Engineer: The surface this nanobody covers is a short helix and nearby loops, along with the C-terminal stretch, of an Fe-S cluster formation protein from Cytophaga.

Target sequence: MPAFHQSILPLSITQLALNQIAFIKATKNIPEGYGLRVGVRGSGCSGTSFVLGFDQKKDGDNEYLVEGLPVYIEKKHVLYVAGVELDYEDSEEVTGFIFNTDAPA

Starting nanobody, numbered sequentially along the chain: QVQLQESGGGLVQAGGSLRLSCAVSGIIVSRRHMYWYRQAPGKQRELVAIILKDGRTYYADSAKGRFTISRDNTKNTVYLQMDNLKPEDTAVYYCNAKVGLREYWGQGTQVTVSS

Analyst: Every structure and outcome here is a model's prediction of the interface, and none is a laboratory measurement.

Engineer: The first candidate is I50Y, in CDR2. The binder's Ile50 rests against the target's Leu79. What happens?

Analyst: It is a far poorer predicted binder than the starting baseline. No reliable pose emerges, perhaps because a rigid ring is too bulky beside the helix.

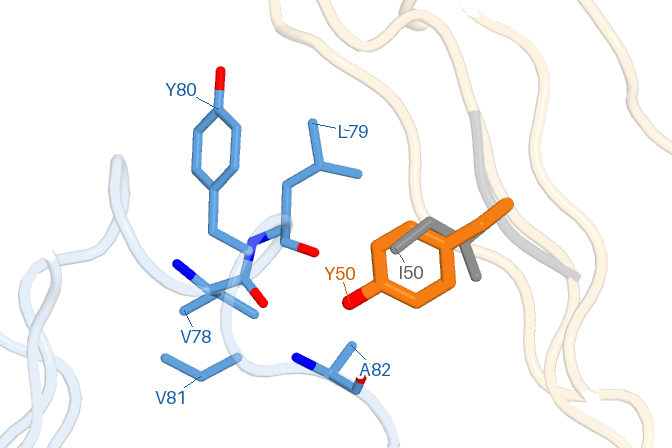
I50Y beside target residues Val78 to Ala82, with the old side chain gray, the new one orange and the target's residues blue. Here and below, any dashes link polar atoms that lie close in one sampled model; the text counts only contacts that most of the models share.

Engineer: What about I50F, at that same contact with Leu79?

Analyst: This also comes out far behind in the prediction, with no settled pose. Phenylalanine lacks tyrosine's hydroxyl, so the ring itself is the likely problem.

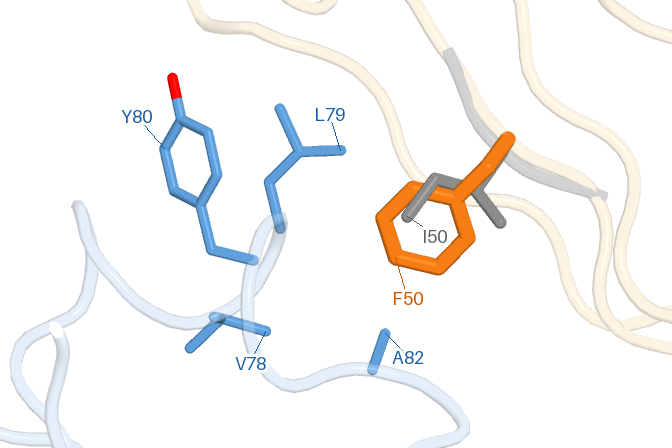
I50F with the target's Val78, Leu79, Tyr80 and Ala82.

Engineer: Next is Y35H/Y58V/G100L. The binder's Tyr58 lies against the target's Pro10, Val78 and Ala82. Tyr35 grazes target Thr101, and Gly100 grazes both Thr101 and Asp102.

Analyst: The predicted effect is strongly negative, and the binder cannot be placed with confidence. Shrinking Tyr58 may remove useful packing, but the changes cannot be separated.

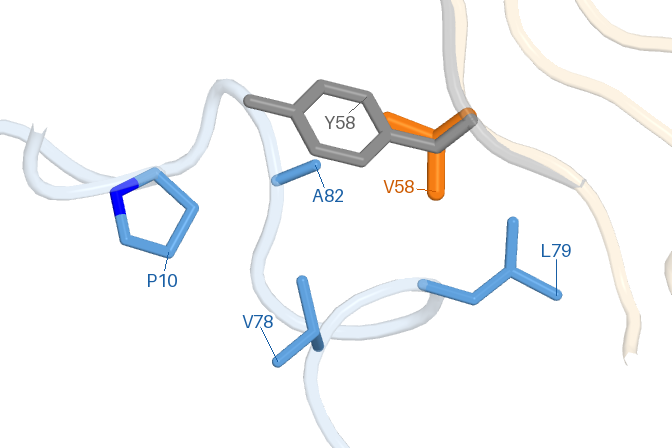
Y58V with the target's Pro10, Val78, Leu79 and Ala82.

Engineer: And L101G? The binder's Leu101, in CDR3, makes no lasting contact with the target.

Analyst: That is a better predicted binder and becomes the baseline. The backbone of Gly101 hydrogen-bonds to target Asp102, and binder Gly100 gains a backbone-to-backbone bond with target Ala103. Glycine's flexibility probably lets the loop settle against the target's tail.

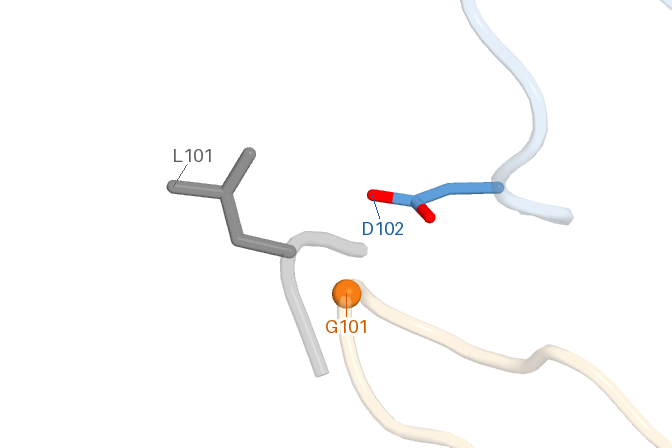
L101G near the target's Asp102.

Engineer: Now I50Y/R56M/G101S. In the binder, Ile50 touches target Leu79, Arg56 hydrogen-bonds to the backbone of target Leu9, and Gly101 has its bond to Asp102.

Analyst: It is expected to be a much weaker binder, without a dependable pose. I50Y has that effect alone, so this says little about the other changes.

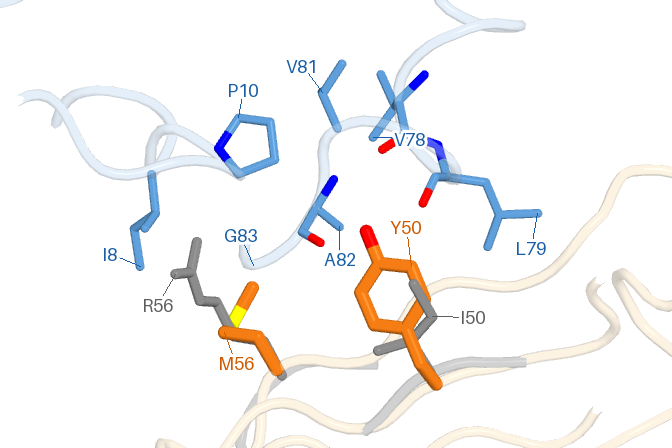
R56M and I50Y with target residues including Ile8, Pro10, Leu79 and Ala82.

Engineer: How does I50K fare, replacing the isoleucine against Leu79?

Analyst: It comes out ahead in the prediction and is carried forward. Lys50 hydrogen-bonds to the target backbone at Leu79, Tyr80 and Ala82, and nestles against Leu79 and Ala82. Binder Leu52 gains contact with Ala82 and Tyr58 with Leu79, though Gly100 loses its bond to Ala103. A helix end exposes carbonyl oxygens, and a slender lysine can probably reach them with its amine where a ring fits poorly.

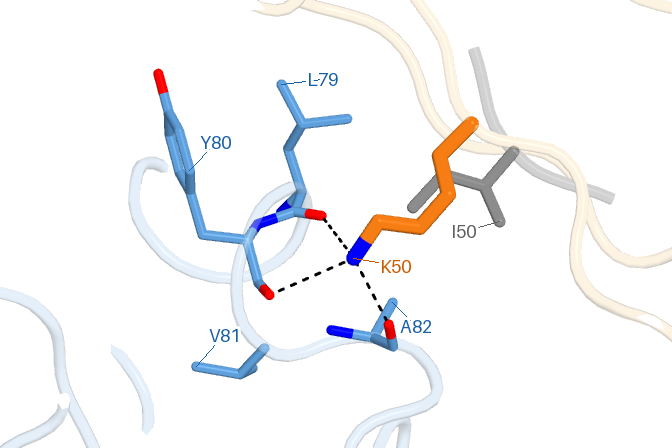
I50K beside the target's Leu79, Tyr80, Val81 and Ala82.

Engineer: What of V99I? The binder's Val99 only brushes target Asp102.

Analyst: The predicted effect is neutral, so the baseline stays. Ile99 is just as peripheral, which may be why the extra carbon matters little. Binder Arg32 gains a hydrogen bond to the backbone of target Ala103, and Lys53 meets target Pro104, with no net benefit.

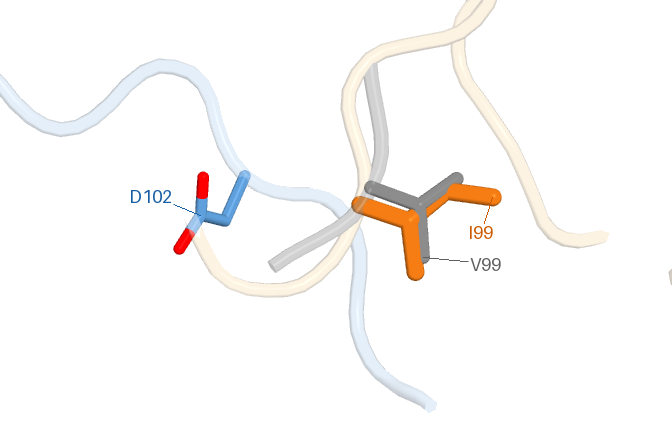
V99I near the target's Asp102.

Engineer: Then H33I, in CDR1. The binder's His33 sits against target Gly83 and hydrogen-bonds to its backbone.

Analyst: This is a poorer predicted binder and is set aside. Ile33 still touches Gly83, but its side chain cannot hydrogen-bond, which likely explains the loss.

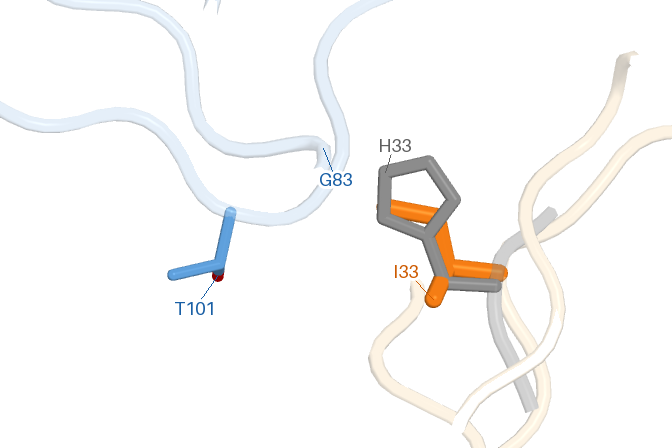
H33I with the target's Gly83 and Thr101.

Engineer: Consider K53W/Y59F/K98R. These binder residues make only glancing contacts: Lys53 with target Ala103, Tyr59 with Leu79, and Lys98 with Thr101 and Asp102.

Analyst: Together they give what is expected to be a stronger binder, the new baseline. The pose shifts. Trp53 lies along the target's Asp102, Ala103 and Pro104. Arg98 hydrogen-bonds to the backbone and side chain of target Thr48 and leans on target Phe50 and Thr101. Phe59 stays marginal. Binder Arg31 now engages Ala103 and Pro104, while His33 leaves Gly83 and Lys50 loses its packing with Leu79.

A broad indole suits a flat stretch of chain, and arginine offers more hydrogen-bonding reach than lysine. Both plausibly help, but neither change is isolated.

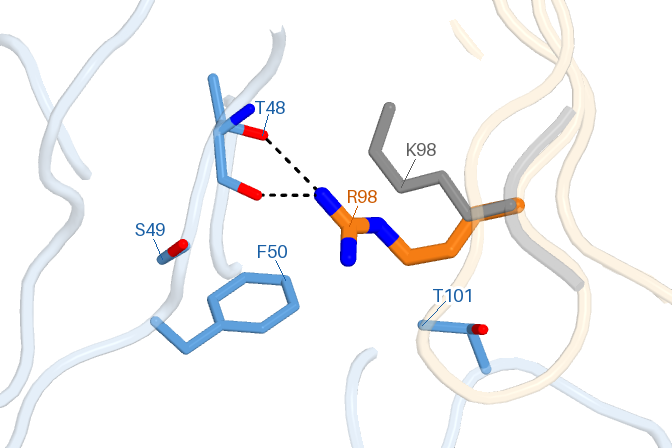
K98R with the target's Thr48, Ser49, Phe50 and Thr101.

Engineer: What does G100R do? The binder's Gly100 now hydrogen-bonds through its backbone to target Asp102.

Analyst: The prediction is essentially level, and glycine stays. Arg100 keeps that bond but forms no salt bridge, so its side chain seems to add little.

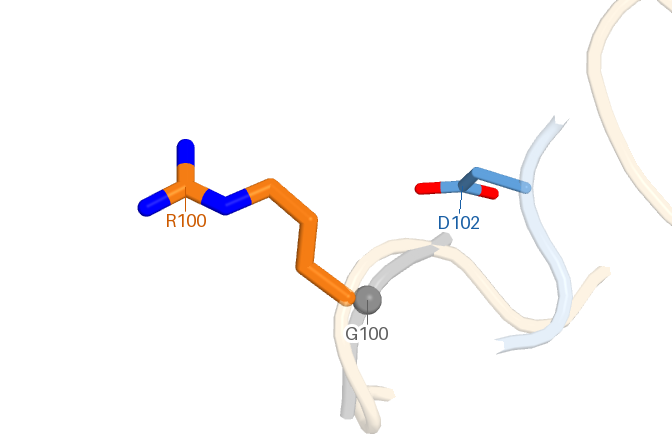
G100R near the target's Asp102.

Engineer: And R31D? The binder's Arg31 touches target Ala103, pairs with it backbone to backbone, and hydrogen-bonds to the backbone of Pro104.

Analyst: The predicted effect is negative, so Arg31 remains. Asp31 hardly reaches Ala103. Binder His33 moves from target Val84 and Thr101 to Gly83 and Ala103. A short, acidic side chain is probably ill suited to a tail that already carries Asp102.

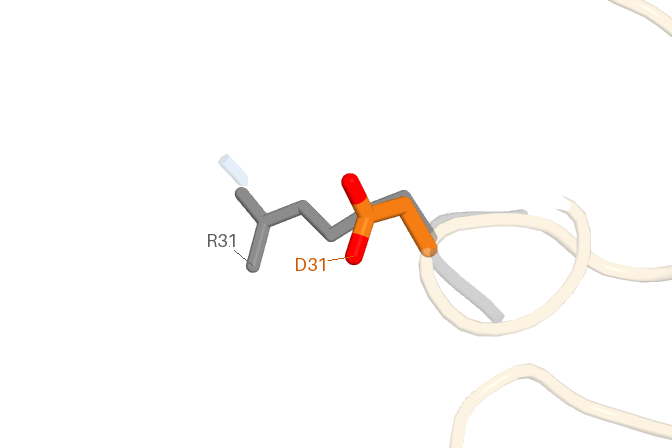
Close-up of R31D in the binder.

Engineer: Next door is R32I. The binder's Arg32 lies against target Asp102 and forms a salt bridge with it.

Analyst: That candidate falls behind the baseline in the prediction. Ile32 merely skims Ala103, the pose shifts, and Arg31 loses its hold on Ala103 and Pro104 as His33 returns to Gly83. The salt bridge may help position the whole loop.

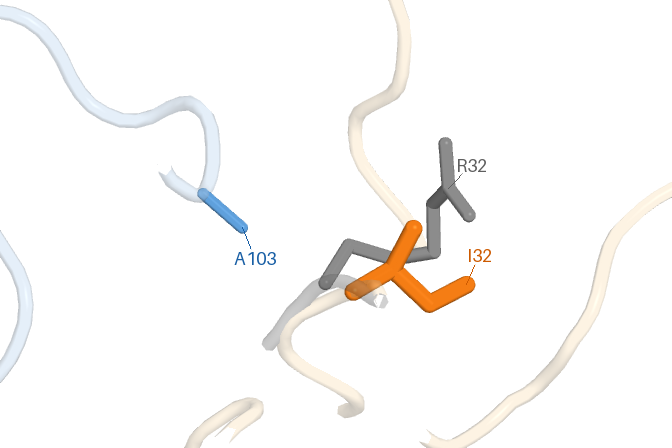
R32I near the target's Ala103.

Engineer: What about V29I? The binder's Val29 has no consistent target contact.

Analyst: It is a far poorer predicted binder. Ile29 makes no consistent contact either. Binder His33 loses target Val84 and hydrogen-bonds to the backbone at Gly83 and Thr101, while Gly100 loses its bond to Asp102. The contacts do not readily explain so large a drop, though CDR1 may change shape.

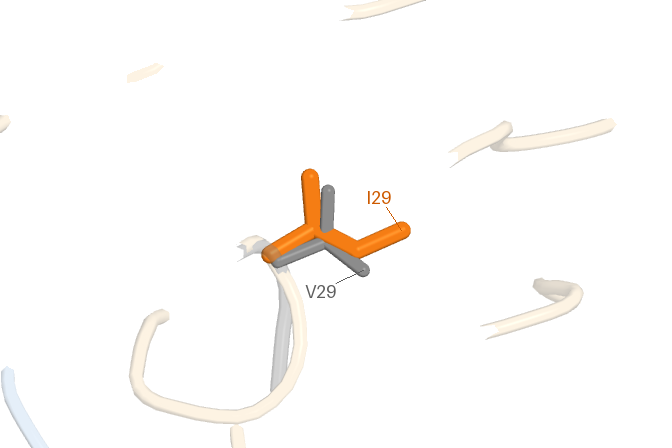
Close-up of V29I in the binder.

Engineer: Take R32I/Y58F/G100K. The binder's Arg32 and Gly100 both hold target Asp102, and Tyr58 rests on Ala82.

Analyst: The predicted effect is large and negative. Ile32 and Lys100 barely reach Asp102, and His33 trades Val84 for Gly83, although Phe58 keeps the Ala82 contact. R32I is unfavorable alone and probably contributes, but the share of the others is unknown.

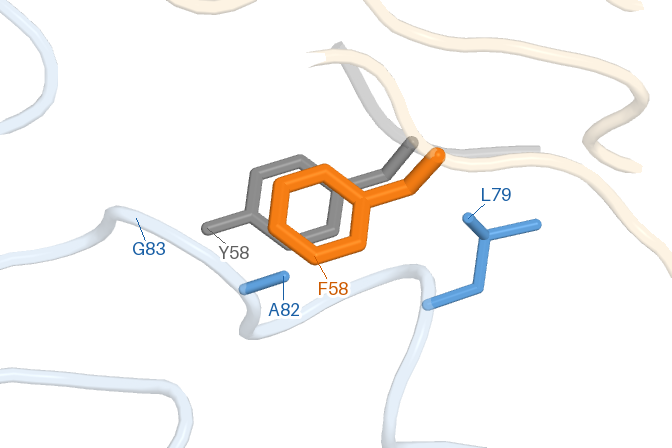
Y58F with the target's Leu79, Ala82 and Gly83.

Engineer: And Y58T alone, replacing the ring against Ala82?

Analyst: It comes out far behind in the prediction. Thr58 only brushes target Leu79. Binder Lys50 loses its packing with Ala82, Gly100 loses its bond to Asp102, and His33 again swaps Val84 for Gly83. The ring seems to brace the interface at the helix end, which threonine is too short to do.

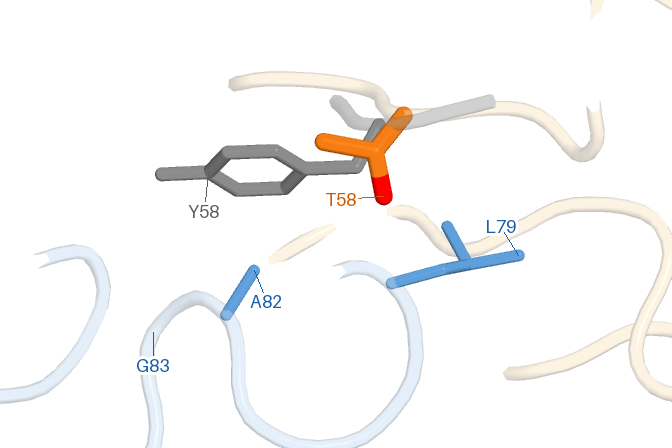
Y58T with the target's Leu79, Ala82 and Gly83.

Engineer: How about L52Y? The binder's Leu52 sits against target Gly83.

Analyst: Expect a much weaker binder, with no trustworthy pose. Glycine lets the binder come very close, probably leaving too little room for tyrosine.

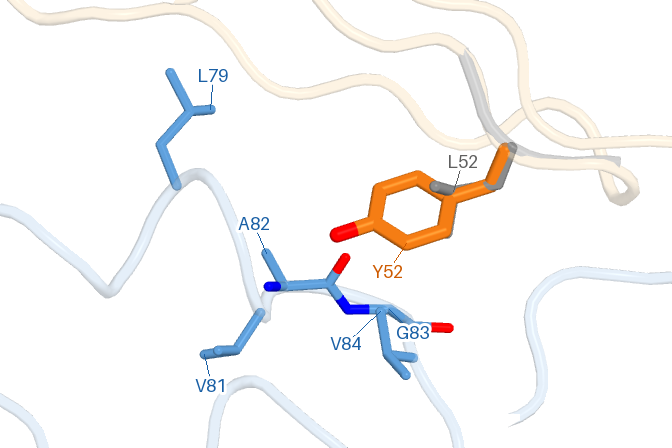
L52Y with target residues including Ala82, Gly83 and Val84.

Engineer: Which design is best overall?

Analyst: The one carrying I50K/K53W/Y59F/K98R/L101G. It is a far better predicted binder than the start, though confidence in its interface is only moderate.

Final sequence: QVQLQESGGGLVQAGGSLRLSCAVSGIIVSRRHMYWYRQAPGKQRELVAKILWDGRTYFADSAKGRFTISRDNTKNTVYLQMDNLKPEDTAVYYCNARVGGREYWGQGTQVTVSS

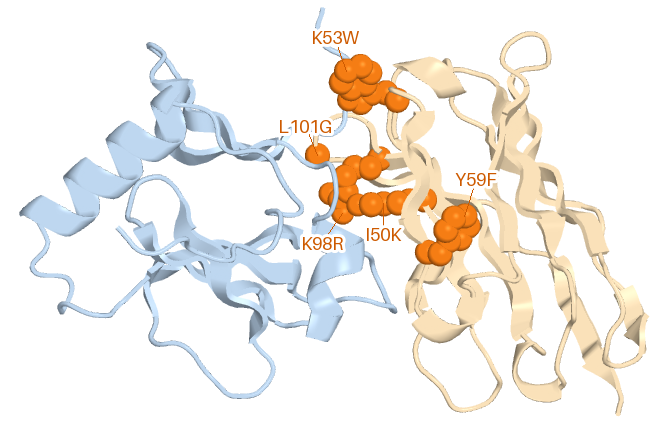
The final complex, with the target pale blue, the binder pale orange and the side chains that differ from the start as orange spheres.

Engineer: So what does this target want from a binder?

Analyst: Around the target's Leu79 to Gly83, the predictions favor a slender hydrogen-bond donor, lysine, at binder position 50, flanked by Leu52 and a ring at 58. Framework Tyr37 and Leu47 also contact target Tyr80, but neither is varied.

Along the target's Thr101 to Pro104, they favor positively charged Arg31 and Arg32, polar His33, and a flexible glycine at binder position 101. Trp53 against that tail and Arg98 reaching target Thr48 are favored as part of a set with Phe59. Binder positions 99 and 100 tolerate isoleucine and arginine, respectively, without gain.

The predictions disfavor aromatic rings at 50 or 52, a short side chain at 58, aspartate at 31, and isoleucine at 32 or 33. They also favor leaving Val29 alone, even though it makes no lasting contact with the target.